Minibinder variants against a Bifidobacterium mobile element protein

Target, a mobile element protein from Bifidobacterium: MTGDDQTEQKYEGMTPLALPALLAQKLDVTEDDAPMLLALDLASARFRGQTNNPISLTTETVTLDAHGTRTLLLPFTPLVDVQALAVGGVTYGPGGFEWSAAGILRFPDPIADRWRTVELTCTHGYAEIPQDVQEAVLDQATAMYPVLSGNAYTSYTTGTESRSFNTQLQVGYSAQWSACVQKYRVTGSW

Starting binder: MSEKEKEVIKEIKKLLFARPEMLSKYILEIFDVLVDLQSGAIKDPDEALEMAKNIIKRWKEYKQ

Predicted complex (target, then binder):
Amino acid sequence: MTGDDQTEQKYEGMTPLALPALLAQKLDVTEDDAPMLLALDLASARFRGQTNNPISLTTETVTLDAHGTRTLLLPFTPLVDVQALAVGGVTYGPGGFEWSAAGILRFPDPIADRWRTVELTCTHGYAEIPQDVQEAVLDQATAMYPVLSGNAYTSYTTGTESRSFNTQLQVGYSAQWSACVQKYRVTGSW
Amino acid sequence: MSEKEKEVIKEIKKLLFARPEMLSKYILEIFDVLVDLQSGAIKDPDEALEMAKNIIKRWKEYKQ
Repeated sequence: MTGDDQTEQKYEGMTPLALPALLAQKLDVTEDDAPMLLALDLASARFRGQTNNPISLTTETVTLDAHGTRTLLLPFTPLVDVQALAVGGVTYGPGGFEWSAAGILRFPDPIADRWRTVELTCTHGYAEIPQDVQEAVLDQATAMYPVLSGNAYTSYTTGTESRSFNTQLQVGYSAQWSACVQKYRVTGSW
Repeated sequence: MSEKEKEVIKEIKKLLFARPEMLSKYILEIFDVLVDLQSGAIKDPDEALEMAKNIIKRWKEYKQ
């Protein structure tokens, strides 16, 4: 079995990164408005994809590589708890290693350089989505909404000079979005 | 906006709102096609519709 995209699987089925009620209020629509809900899902997915970080609180078991070092960088932050850890089939108890909220595991001795030898069951992410993330996602979803609702092309249909517009600005990324993505971006490997 | 363009925009929206268990990557790509059609970056509605259908085809091949 090859070719599975593990990154895409970790985002499937995740909750929106901002409250639908807040977006509905901002757009003056009901909370069951389909274009609004889709815009929120798309903006959330885009943020998770650009940060390479699930953001939302998740408990899962992952398999990671070891690199012959005492330190292992995890592909998500923050790390909230470690429920189980095994390397090469050897179980580590709570006192057998250290970990930090920054997504770092530290071992008393180097662990062997081996492919997919670390089995980690942990809780990571935010129970309450950070306010700056919520605001960035709401802004992005607001920009996406007219494309889905049918309002976006009004400015497009008024003339060819509308086509020279900044398409990135209408559904592109604000400076706040870019700064927020950079703040929460994870560089660890899966 | 032509009648053909309106029909294609509606069809691409149907694909997005159906939202089968499609990975977010492919949903976002289809959204980008819709943006490009509505903004005029894609001028031919038939081309836009074919692009959206090909994205779904790629997702189905990936899923299998």

All structures and binding outcomes here are computed, not measured.

1. Do the binder substitutions R19V and D32E push affinity up or down? Prediction: Sharply down, so the starting design remains the parent. The parent's loop residue R19 and helix 2 residue D32 form salt bridges with target D41 and R46, respectively. Valine gives up the charge and glutamate lengthens the reach, but the variant cannot be placed reliably, so the cause is uncertain.

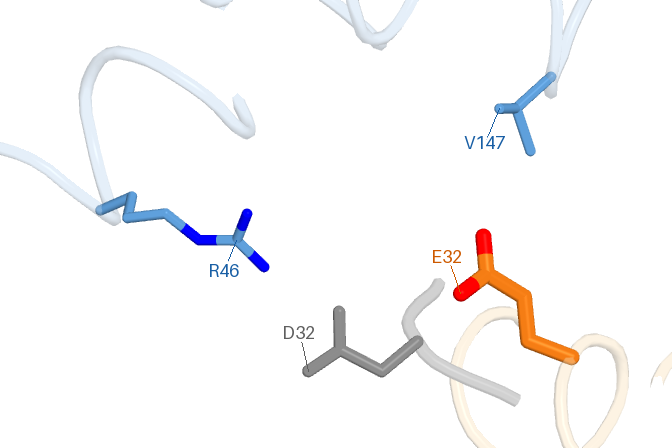
D32E overlaid on the parent's pose, with the old side chain gray, the new one orange and target R46 and V147 blue. Only one of the repeated predictions is pictured each time, with dashes for its possible hydrogen bonds; a bond that most other predictions lack is treated as absent in the text.

2. What do L37V and S39D do to binding? Prediction: They impair it, and the parent stays. In binder helix 2, position 37 has no stable contact either way, while S39 rests against target F165 and D39 only grazes target L169. Binder M1 also loses target Y153, and binder K13 its hydrogen bond to the target backbone, which may add to the decline.

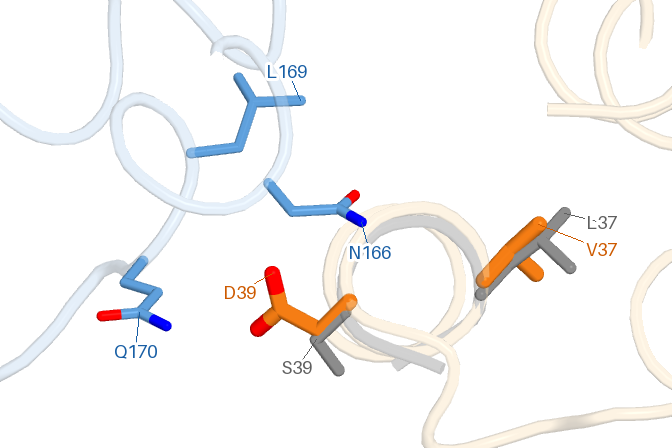
S39D and L37V with target N166, L169 and Q170, the parent overlaid on the new pose.

3. Can the variant with F31I and S39R out-bind the parent? Prediction: No, it falls far short and is set aside. In helix 2, the parent's F31 sits against hydrophobic target residues L42, M144, V147 and L148. Isoleucine may fill this patch poorly, though arginine also adds bulk and charge at 39, and no dependable pose shows which matters.

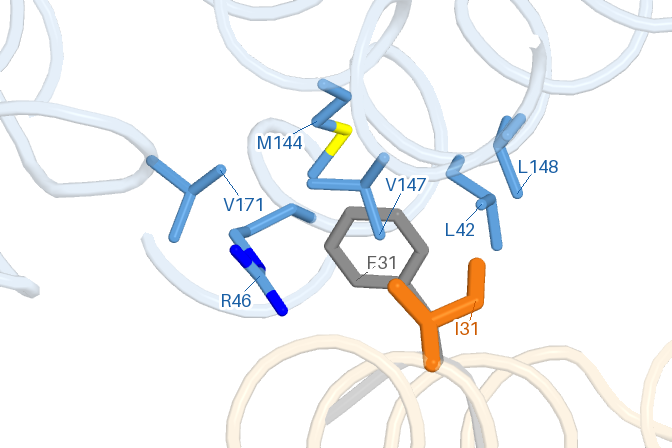
F31I overlaid on the parent's pose, near target L42, M144, V147 and L148.

4. Should I expect I27T and L37F to boost binding? Prediction: Yes, a boost is likely, and this variant becomes the parent. In binder helix 2, the smaller, more polar T27 meets target L42 as isoleucine did, and position 37 still makes no lasting contact. Binder K13 and Q38 lose hydrogen bonds to the target backbone, so the contacts do not explain the gain.

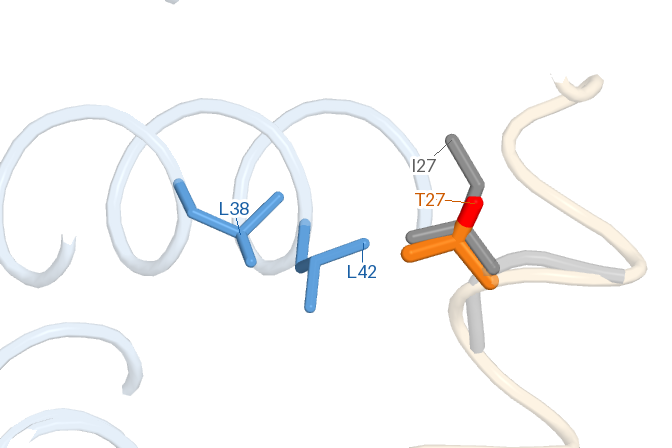
I27T beside target L38 and L42.

5. Which way do K13L and F37L move affinity? Prediction: Up, and both carry forward. In binder helix 1, L13 keeps lysine's contact with target L148, plausibly suiting that nonpolar neighbor better, while position 37 returns to leucine without engaging the target. The binder shifts, bringing its L16 and T27 against target L38 and taking its F31 off target L42. Neither substitution can be credited alone.

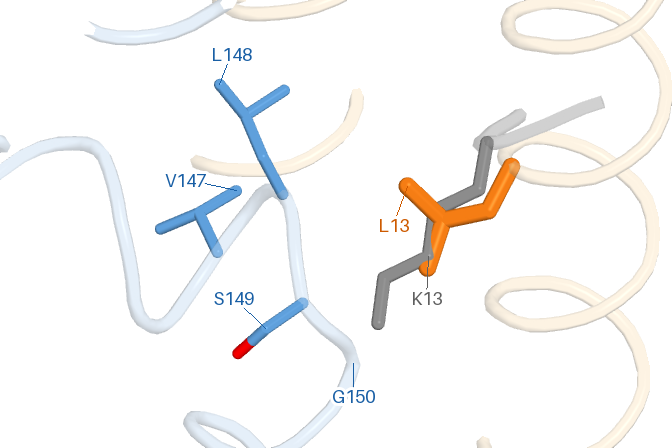
K13L beside target V147, L148, S149 and G150.

6. How do S24L and Q38L affect binding? Prediction: They impair it severely, so the parent is kept. In binder helix 2, S24 hydrogen-bonds to target E12 through side chain and backbone, and the backbone of Q38 bonds to target Y156. The variant sits differently, with neither leucine in stable contact. Losing the serine hydroxyl may contribute.

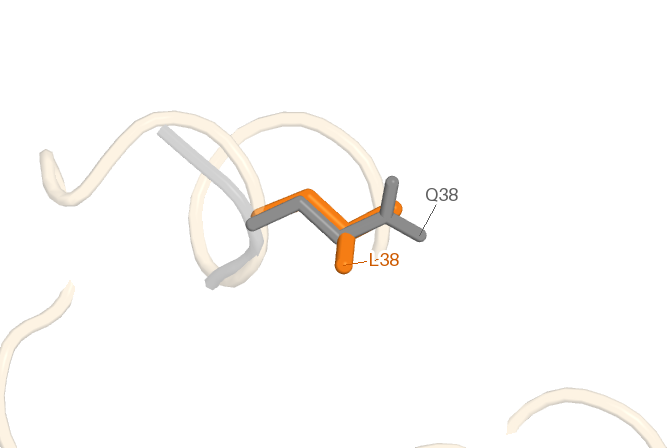
Q38L with the parent overlaid on the new pose and no target residue near enough to draw.

7. Can D32W with Q38V out-bind the parent? Prediction: No, it trails by a wide margin and is dropped. The salt bridge from binder D32 to target R46 disappears, and the binder adopts another pose, with W32 against target R70 and R106 and V38 lacking a regular partner. The charge pair may help hold the parent in place.

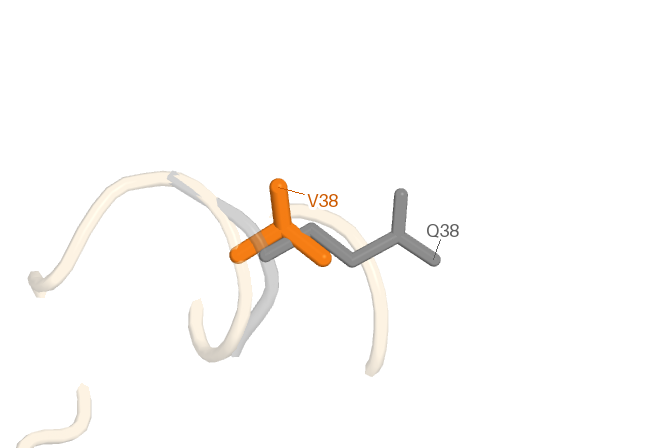
Q38V with the parent overlaid on the new pose and no target residue within drawing range.

8. Should I expect stronger binding from T27K and F31Y? Prediction: Yes, a gain is likely, and this step supplies the new parent. Binder K27 retains contact with target L38 and L42, presumably through its hydrocarbon stem, and binder Y31 keeps a ring against target M144, V147 and L148. Binder L23 picks up target Q9, but such similar contacts offer no clear cause.

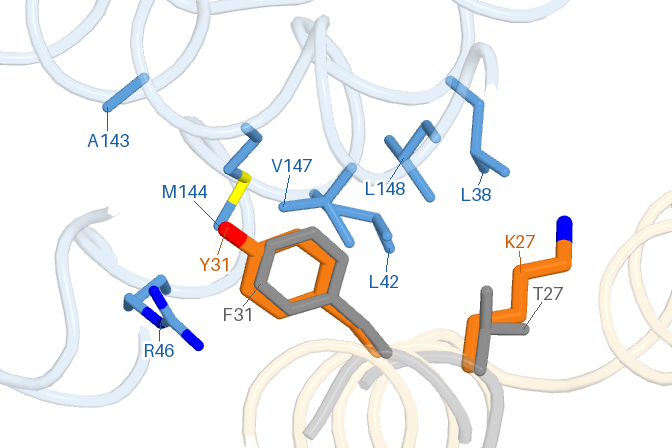
F31Y and T27K among target L38, L42, M144, V147 and L148.

9. Do L28M and Y31Q raise or lower affinity? Prediction: They lower it greatly, and the parent stands. In binder helix 2, L28 lies against target L42 and R46, next to the patch covered by binder Y31. The variant has no trustworthy pose, but polar glutamine seems a poor replacement for a ring there, and flexible methionine may fit less snugly than leucine.

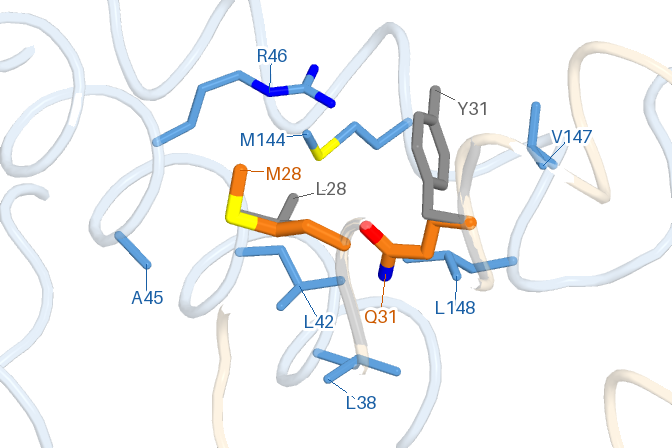
Y31Q and L28M overlaid on the parent's pose, near target L42, R46, M144, V147 and L148.

10. What happens to binding with L28E and Y62W? Prediction: It is badly impaired, and neither is kept. Glutamate would put a charge beside target L42. In binder helix 3, Y62 nestles against target D5 and Q9 and hydrogen-bonds to both, an arrangement that bulkier tryptophan may not reproduce. Both explanations are tentative because the variant's placement is unresolved.

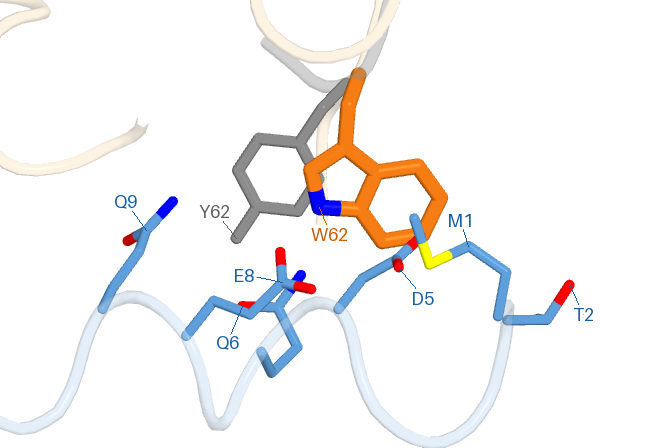
Y62W overlaid on the parent's pose, near target D5, Q6, E8 and Q9.

11. Can the variant carrying L23D and Y31I beat the parent? Prediction: No, it falls far behind and is discarded. Binder loop residue L23 touches target Q9 and E12, whereas D23 brings a negative charge close to E12, probably causing repulsion. Binder I31 meets target L42 and L148 but loses M144 and V147. The pose shifts, and binder K25 and V35 lose target E8 and V147, respectively.

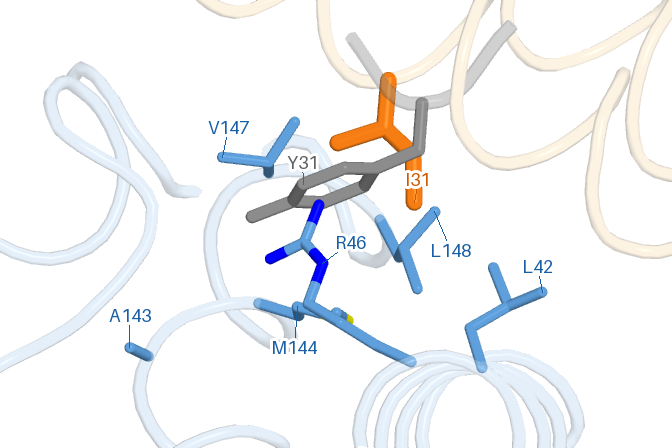
Y31I among target L42, M144, V147 and L148.

12. Is a boost in binding likely from K27Y and L28V? Prediction: No, expect a steep decline, leaving the parent in place. Its K27 and L28 together cover target L38, L42 and R46. No reliable pose emerges, but tyrosine could crowd this surface, while valine is shorter than leucine and less favorable in a helix.

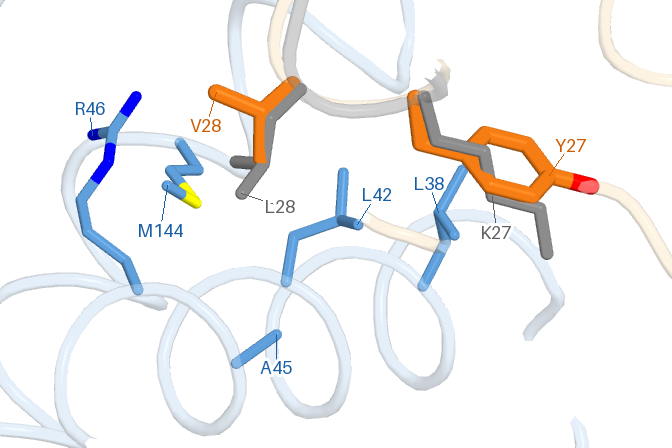
K27Y and L28V overlaid on the parent's pose, near target L38, L42, A45 and R46.

13. Does affinity go up or down with L23F and L28Q? Prediction: Far down, so the parent is unchanged. Glutamine would make the contact with target L42 more polar, and phenylalanine needs more room by target Q9 and E12. Either could be responsible, since the model cannot position the variant with confidence.

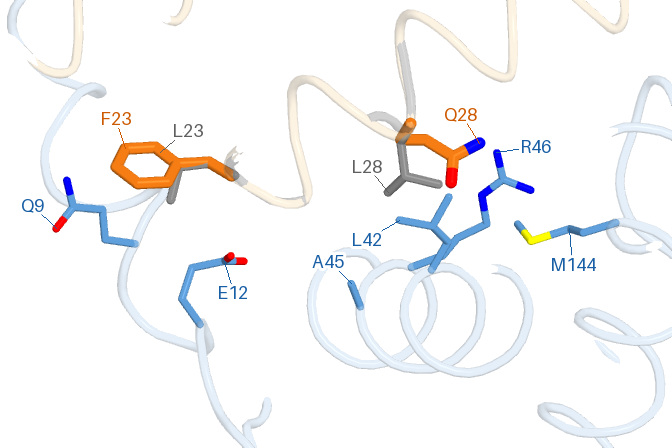
L28Q and L23F overlaid on the parent's pose, near target Q9, E12, L42 and R46.

14. What effect do Y31F and Q38R have on binding? Prediction: They leave it about the same, and the parent is retained. Binder F31 covers target M144, V147 and L148 just as tyrosine does, suggesting that the ring matters more than the hydroxyl. Binder Q38 only brushes the target, while R38 hydrogen-bonds to the backbone of target P146 and leans on F165, with no net benefit for the pair.

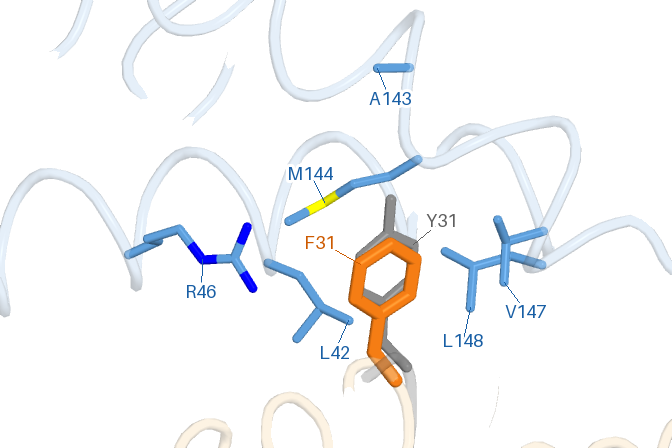
Y31F among target L42, M144, V147 and L148.

15. Can S24V with V35W bind more tightly than the parent? Prediction: No, it is much weaker and goes no further. Valine lacks the hydroxyl that binder S24 offers target E12. Farther along helix 2, tryptophan may be too large for the place V35 occupies against target V147 and L169. There is no credible pose to confirm either idea.

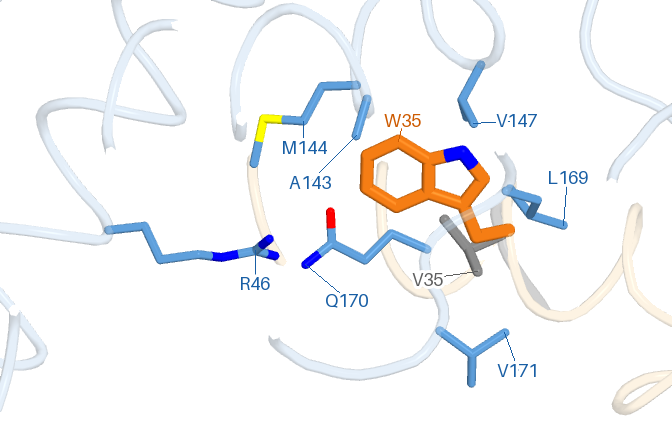
V35W overlaid on the parent's pose, near target V147, L169, Q170 and V171.

16. Should I expect F17E and L28S to strengthen binding? Prediction: No, expect a large drop, so the parent holds. Its F17, in helix 1, lies on target A34, P35 and L38, and its L28 on target L42 and R46. A charged side chain and a small polar one probably sacrifice hydrophobic packing, although the variant's own contacts cannot be established.

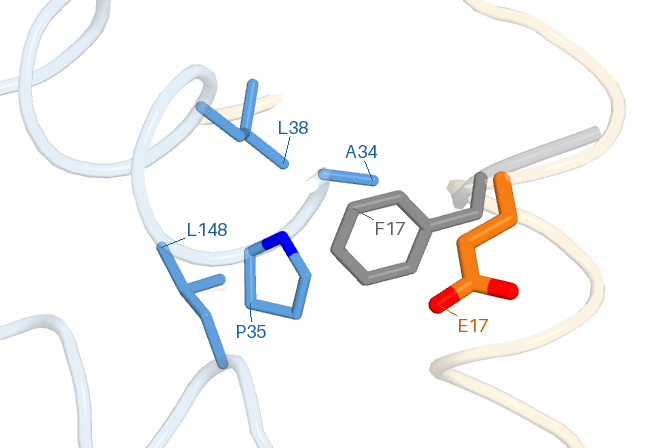
F17E overlaid on the parent's pose, near target A34, P35 and L38.

17. In which direction do L13A and L34K push affinity? Prediction: Steeply down, and neither carries forward. Binder L13 meets target L148, and binder L34, in helix 2, meets target V147. Alanine may leave a gap and lysine may bring charge onto a nonpolar surface, but the variant's pose is too uncertain to tell.

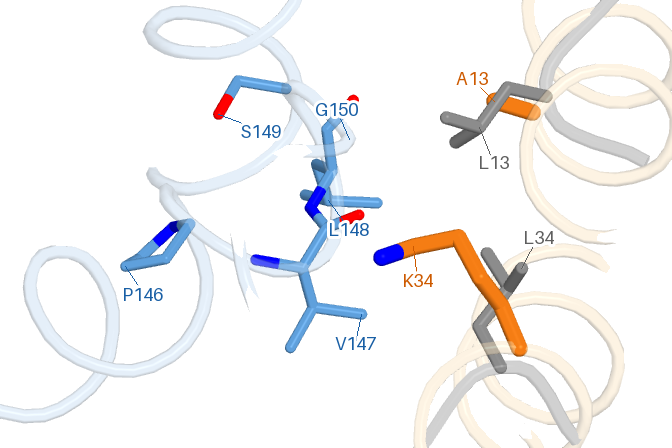
L34K and L13A overlaid on the parent's pose, near target P146, V147 and L148.

The best design in the series comes from step 8. It differs from the start by K13L, I27K and F31Y and is predicted to bind far better, with a confidently modelled interface.

Final binder: MSEKEKEVIKEILKLLFARPEMLSKYKLEIYDVLVDLQSGAIKDPDEALEMAKNIIKRWKEYKQ

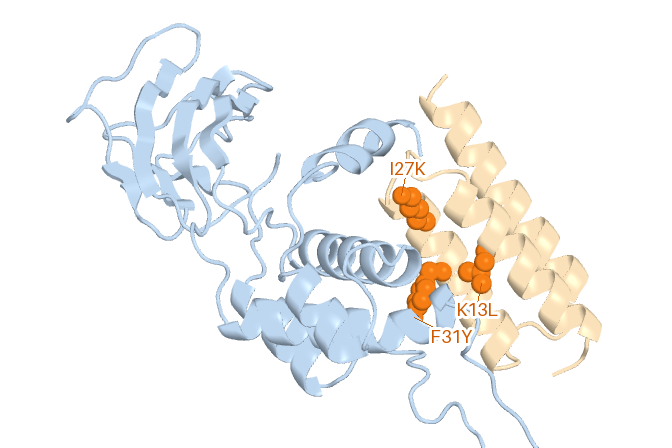
The final complex, with the target pale blue, the binder pale orange and side chains that differ from the start as orange spheres.

The predictions favor a binder that covers the target's hydrophobic helical surface around L38, L42, M144, V147 and L148. Binder position 31 does best with an aromatic ring, either tyrosine or phenylalanine. It is supported by leucines at 13, 16, 28 and 34, phenylalanine at 17 and a compact valine at 35. Position 27 appears more tolerant, since isoleucine, threonine and lysine all reach target L42, and position 37 makes no stable contact.

Around that core, the predictions favor keeping the polar partners: binder D32 for target R46, binder S24 for target E12, and binder Y62 for target D5 and Q9. They disfavor variants that replace L28, remove the ring at 31, put charge at 17 or 34, add bulk at 35, or place an acid at 23 beside target E12. Because every step changes two residues, these preferences for individual positions remain inferences.